Scientist: The target is an L,D-TPase catalytic domain-containing protein from Candidatus Paracaedibacteraceae.

Target sequence: MNKLLLKRLVILFSLLGFPVYSEETTLKPGSVDRIVVEKSKRRLHLYCGDNVVKTYKVALGKNPIGHKEKEGDSRTPEGAYKISGKNPASQFHKSLRISYPNQQDILRAHQKYVKPGGDIMIHGLGKEFAMIGKMHSVYDWTLGCIAVSNQEMDEIYQLTKVGASIEIKA

Starting minibinder: GVDIEELVKELKKAIKNGDLEEFVKRIQKKVGVDDPTMQEILLDFLKKFAKKIKGESPEKAKKLIRKKVMQLLAMAKLYKRQ

Colleague: All structures and binding changes here are computed predictions, not measurements.

Scientist: Does the binder replacement Leu78→Tyr weaken the interaction?

Colleague: Yes, predicted binding falls sharply. Leucine rests against the target's Phe129, Ile132 and Trp141, whereas the tyrosine variant has no reliable pose. A larger, hydroxyl-bearing ring may fit this hydrophobic patch poorly.

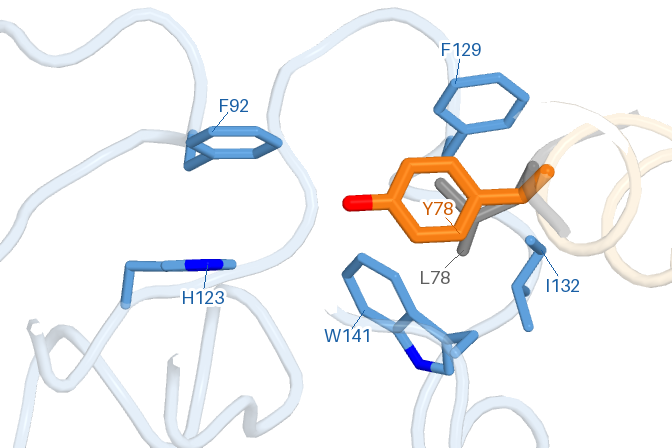
Leu78→Tyr overlaid on the earlier pose, with the old side chain gray, the new one orange, and target Phe92, His123, Phe129, Ile132 and Trp141 blue. Dashes in these pictures mark polar contacts in a single prediction; only those that persist from model to model count as bonds in the text.

Scientist: Would you keep Met38→Phe or drop it?

Colleague: Either way; predicted binding hardly shifts. Both hydrophobic side chains lie against the target's Tyr139, and the baseline keeps methionine.

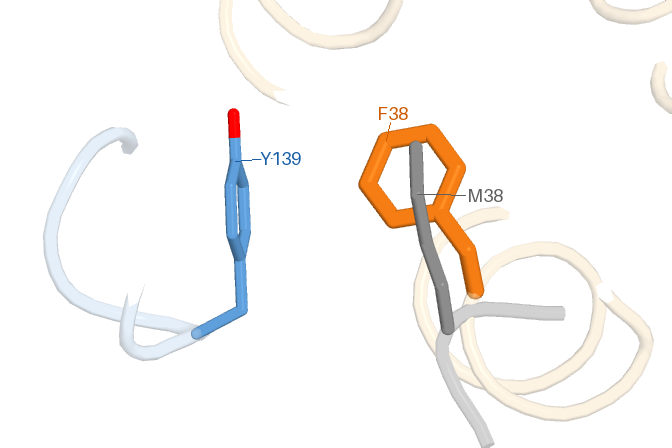
Met38→Phe beside target Tyr139.

Scientist: I only have budget for improvements. Does Ile41→Phe qualify?

Colleague: It doesn't; modelled binding is flat. Isoleucine touches the target's Val138, while phenylalanine meets Tyr139 instead, apparently an even trade of nonpolar contacts.

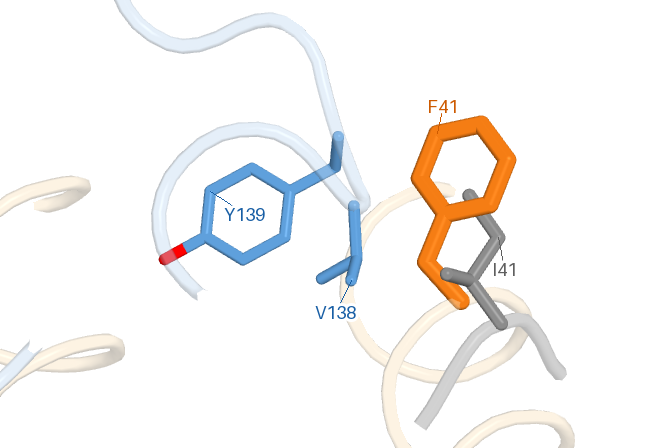
Ile41→Phe with target Val138 and Tyr139.

Scientist: Does Lys68→Arg lose or gain affinity against the baseline?

Colleague: It gains predicted affinity and becomes the baseline. Both long, positive side chains lean on the target's Met135. Elsewhere, binder Leu42 picks up target Tyr139 and binder Leu78 leaves Ile132. A small repositioning may help, though these contacts don't settle the cause.

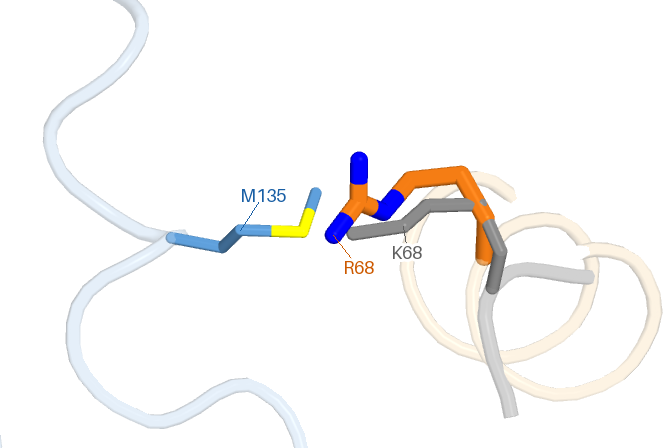
Lys68→Arg next to target Met135.

Scientist: Does Arg81→Gly weaken the interaction?

Colleague: Yes, it is predicted to. Arginine forms a salt bridge with the target's Glu128 and lies against Phe129; glycine only grazes Lys62. Binder Leu78 regains Ile132, but Leu42, Phe45 and Arg68 lose their respective contacts with target Tyr139, Val138 and Met135. Such distant changes suggest that flexible glycine unsettles the binder's fourth helix.

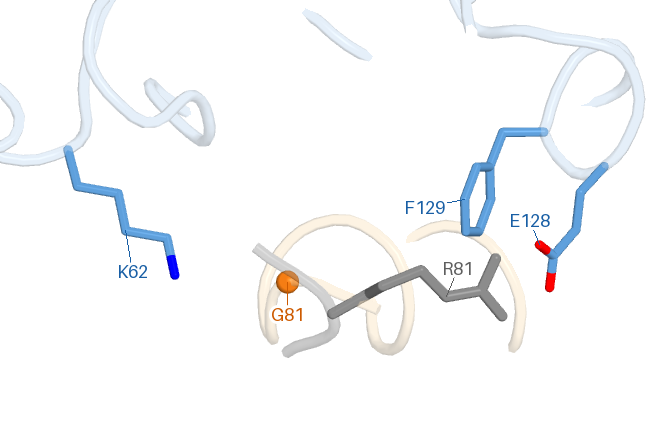
Arg81→Gly with target Lys62, Glu128 and Phe129.

Scientist: Keep or drop Tyr79→Trp?

Colleague: Either would do; computed binding is about level, so tyrosine stays. Both rings touch the target's Lys62, Tyr139 and Trp141, and the binder's backbone still hydrogen-bonds to Lys62. Binder Ile41, Leu42 and Arg68 lose contacts at no evident net cost.

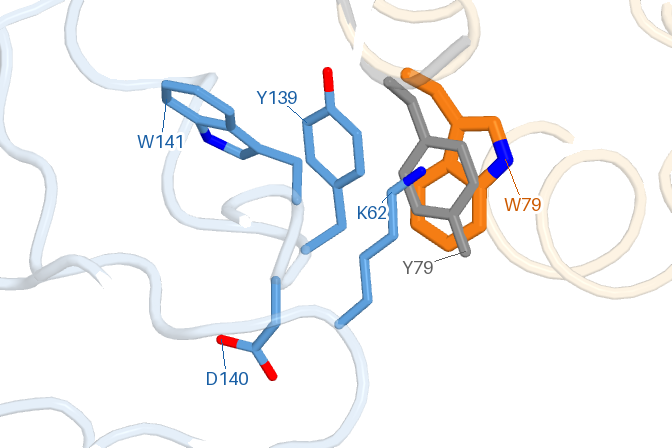
Tyr79→Trp among target Lys62, Tyr139, Asp140 and Trp141.

Scientist: Does Leu78→Asp earn a place in my budget?

Colleague: No, expected binding drops steeply. Leucine's contacts with the target's Phe129 and Trp141 give way to an uncertain pose. Aspartate is short and charged, and shedding its water to sit against aromatic rings is probably costly.

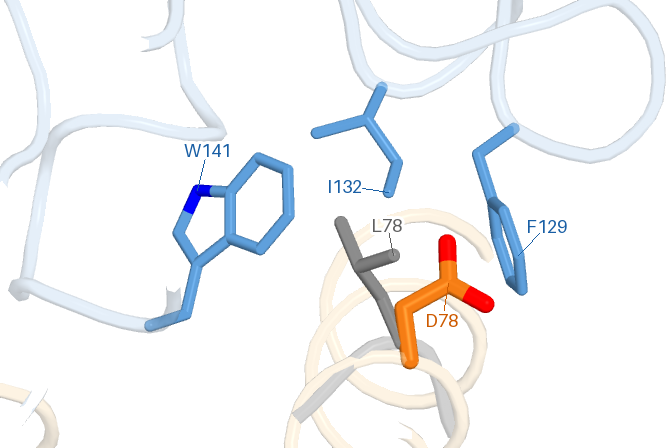
Leu78→Asp overlaid on the earlier pose, with target Phe129, Ile132 and Trp141.

Scientist: Is Leu42→Met a loss or a gain in affinity?

Colleague: Neither, by prediction. Leucine sits against the target's Tyr139, which methionine merely brushes, and binder Ile41 loses target Val138. These contacts seem to tolerate some loosening. Leucine stays.

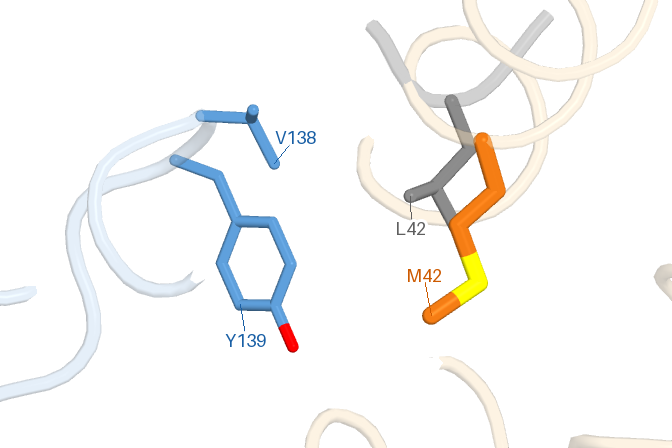
Leu42→Met near target Val138 and Tyr139.

Scientist: Does Met70→Lys weaken the interaction?

Colleague: No, the modelled interaction is essentially unaffected. Methionine contacts the target's Met131, while lysine scarcely reaches it. The position may be peripheral enough for a charge to remain in water. The baseline is unchanged.

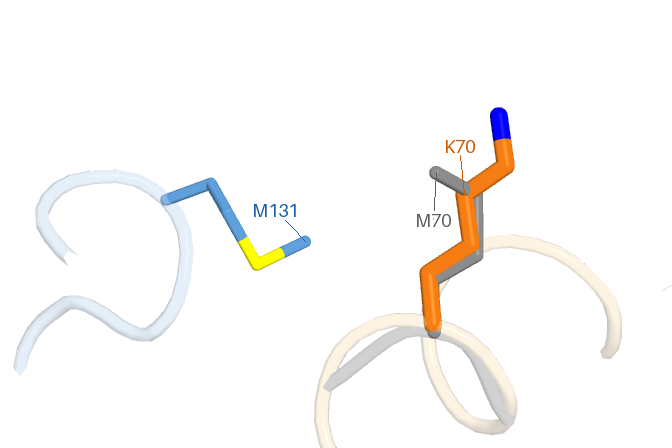
Met70→Lys beside target Met131.

Scientist: Would you keep Ile41→Ala?

Colleague: Keep it; predicted binding improves greatly, making this the baseline. Alanine still touches the target's Val138, and binder Gln71 adds a hydrogen bond to the backbone of target Met131. Helix-friendly alanine may let the binder settle more favorably. Size alone is an incomplete explanation, since bulkier phenylalanine does no harm in the earlier round.

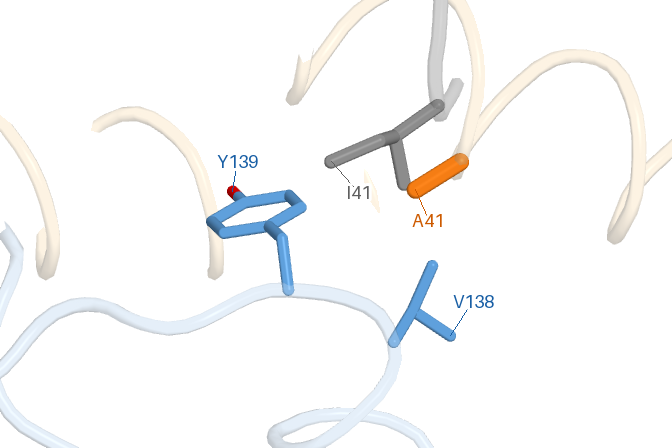
Ile41→Ala with target Val138 and Tyr139.

Scientist: On this baseline, does Met38→Phe qualify for my budget?

Colleague: It doesn't; computed binding goes far down. Phenylalanine retains methionine's contact with the target's Tyr139, and binder Leu78 gains Ile132, but binder Ala41 and Leu42 lose Val138 and Tyr139, respectively. The rigid ring, tolerated earlier, may disturb how the third helix now sits.

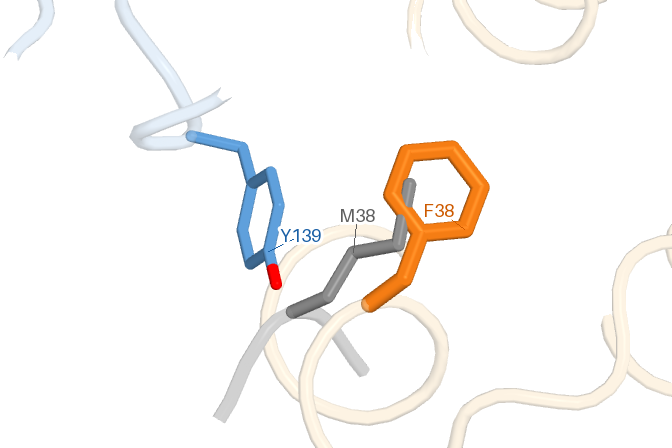
Met38→Phe against target Tyr139.

Scientist: Does Tyr79→His lose or gain affinity?

Colleague: It loses predicted affinity. The backbone hydrogen bond to the target's Lys62 survives, as does packing with Lys62 and Tyr139, but the Trp141 contact disappears. Tyrosine and tryptophan both reach that residue, so histidine's smaller, more polar ring probably covers too little.

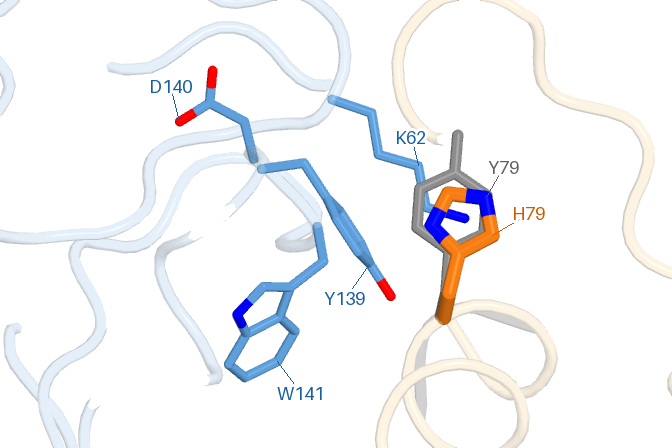
Tyr79→His with target Lys62, Tyr139, Asp140 and Trp141.

Scientist: Does Phe45→Ala weaken the interaction?

Colleague: No, the predicted interaction tightens, and this becomes the baseline. Phenylalanine touches the target's Met135 and Val138; alanine keeps only Val138, and binder Leu72 also leaves Met135. Lost contacts don't explain a gain, but a small side chain might ease the fit against Val138.

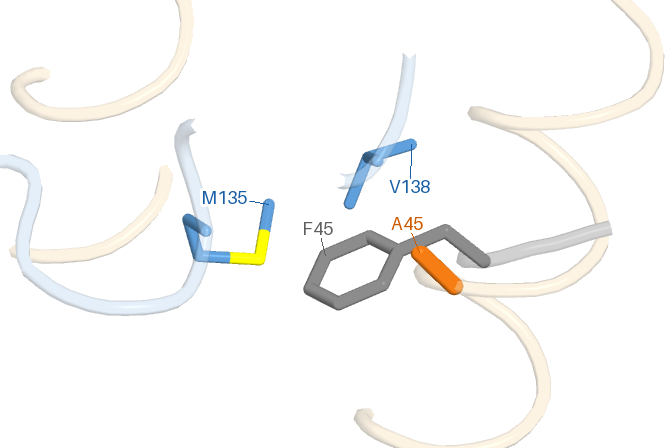
Phe45→Ala near target Met135 and Val138.

Scientist: With both alanines in place, would you keep Met38→Phe?

Colleague: Drop it; modelled binding suffers. Position 38 still meets the target's Tyr139, now joined by binder Thr37 and Ala41, while binder Met70 gains Met131. However, Ala41 leaves target Val138, Leu42 leaves Tyr139, and binder Met75 loses its backbone hydrogen bond to Tyr139. The new contacts apparently fail to compensate.

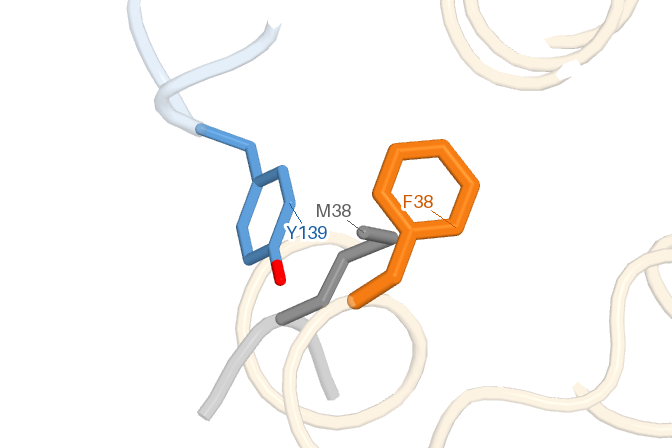
Met38→Phe alongside target Tyr139.

Scientist: Is Arg81→Ala an improvement I can budget for?

Colleague: No, expected binding is flat, so arginine stays. Alanine gives up the target's Glu128 and Phe129 and finds no lasting partner, while binder Leu78 gains Ile132. The salt bridge therefore looks dispensable. Glycine's penalty may reflect its poor support for helices, though the baselines differ.

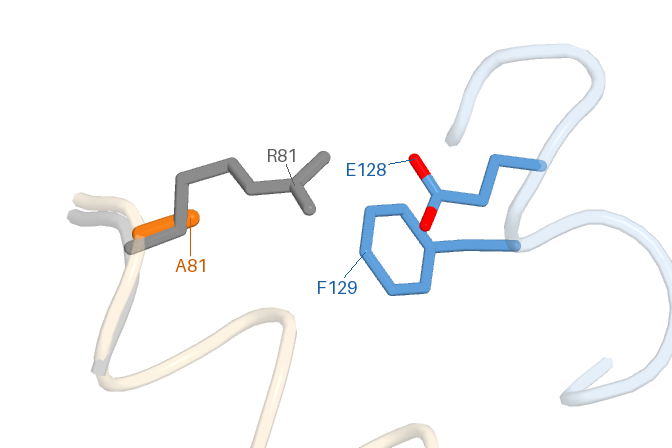
Arg81→Ala with target Glu128 and Phe129.

Scientist: Does Leu78→Phe lose or gain affinity?

Colleague: It loses a great deal of predicted affinity. Phenylalanine keeps the target's Phe129 and Trp141 and adds Leu125 and Ile132. Binder Asp35 and Tyr79 gain hydrogen bonds to target Tyr139 and the His136 backbone, respectively, and binder Thr37 touches Tyr139. Yet binder Leu42 and Ala45 lose their contacts, and Met75 loses its hydrogen bond. The ring may wedge the binder out of position; given tyrosine and aspartate, this site seems selective for both shape and hydrophobicity.

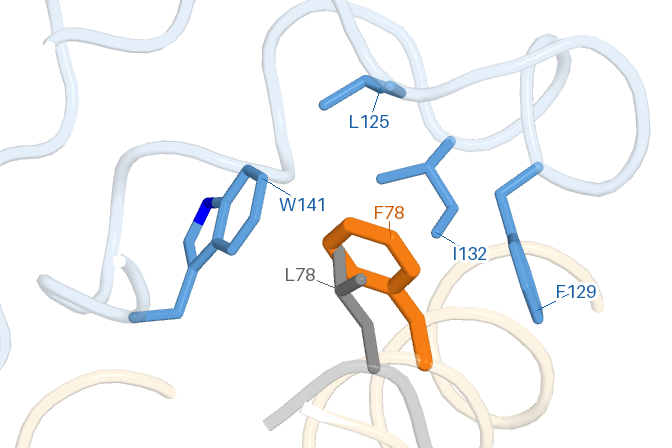
Leu78→Phe among target Leu125, Phe129, Ile132 and Trp141.

Scientist: Which design is best overall?

Colleague: The one carrying Ile41→Ala/Phe45→Ala/Lys68→Arg. It is predicted to bind far better than the start, with a confidently modelled interface.

Final sequence: GVDIEELVKELKKAIKNGDLEEFVKRIQKKVGVDDPTMQEALLDALKKFAKKIKGESPEKAKKLIRKRVMQLLAMAKLYKRQ

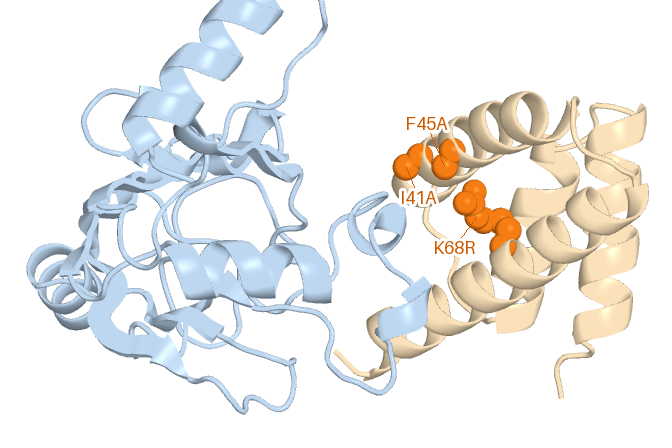
The final complex, with the target pale blue, the binder pale orange and the replaced side chains as orange spheres.

Scientist: What does this target want from a binder?

Colleague: The predictions favor two helices covering its largely hydrophobic surface. On the binder's fourth helix, they favor aliphatic Leu78 against target Phe129 and Trp141, a large aromatic at 79 spanning Lys62, Tyr139 and Trp141, and Arg68 beside Met135. Binder Gln71 hydrogen-bonds to the backbone of target Met131 and Ile132, Met75 covers Ile132, Met135, Val138 and Tyr139, and Lys77 pairs with Glu128, though no round tests these three.

On the third helix, they favor small alanines at 41 and 45 facing target Val138, with flexible Met38 and hydrophobic Leu42 against Tyr139. Binder position 70 tolerates lysine, and 81 tolerates alanine. The replacements to avoid are aromatics or aspartate at 78, histidine at 79, glycine at 81, and phenylalanine at 38 once 41 is alanine. For predicted binding here, fit appears to matter more than added contacts.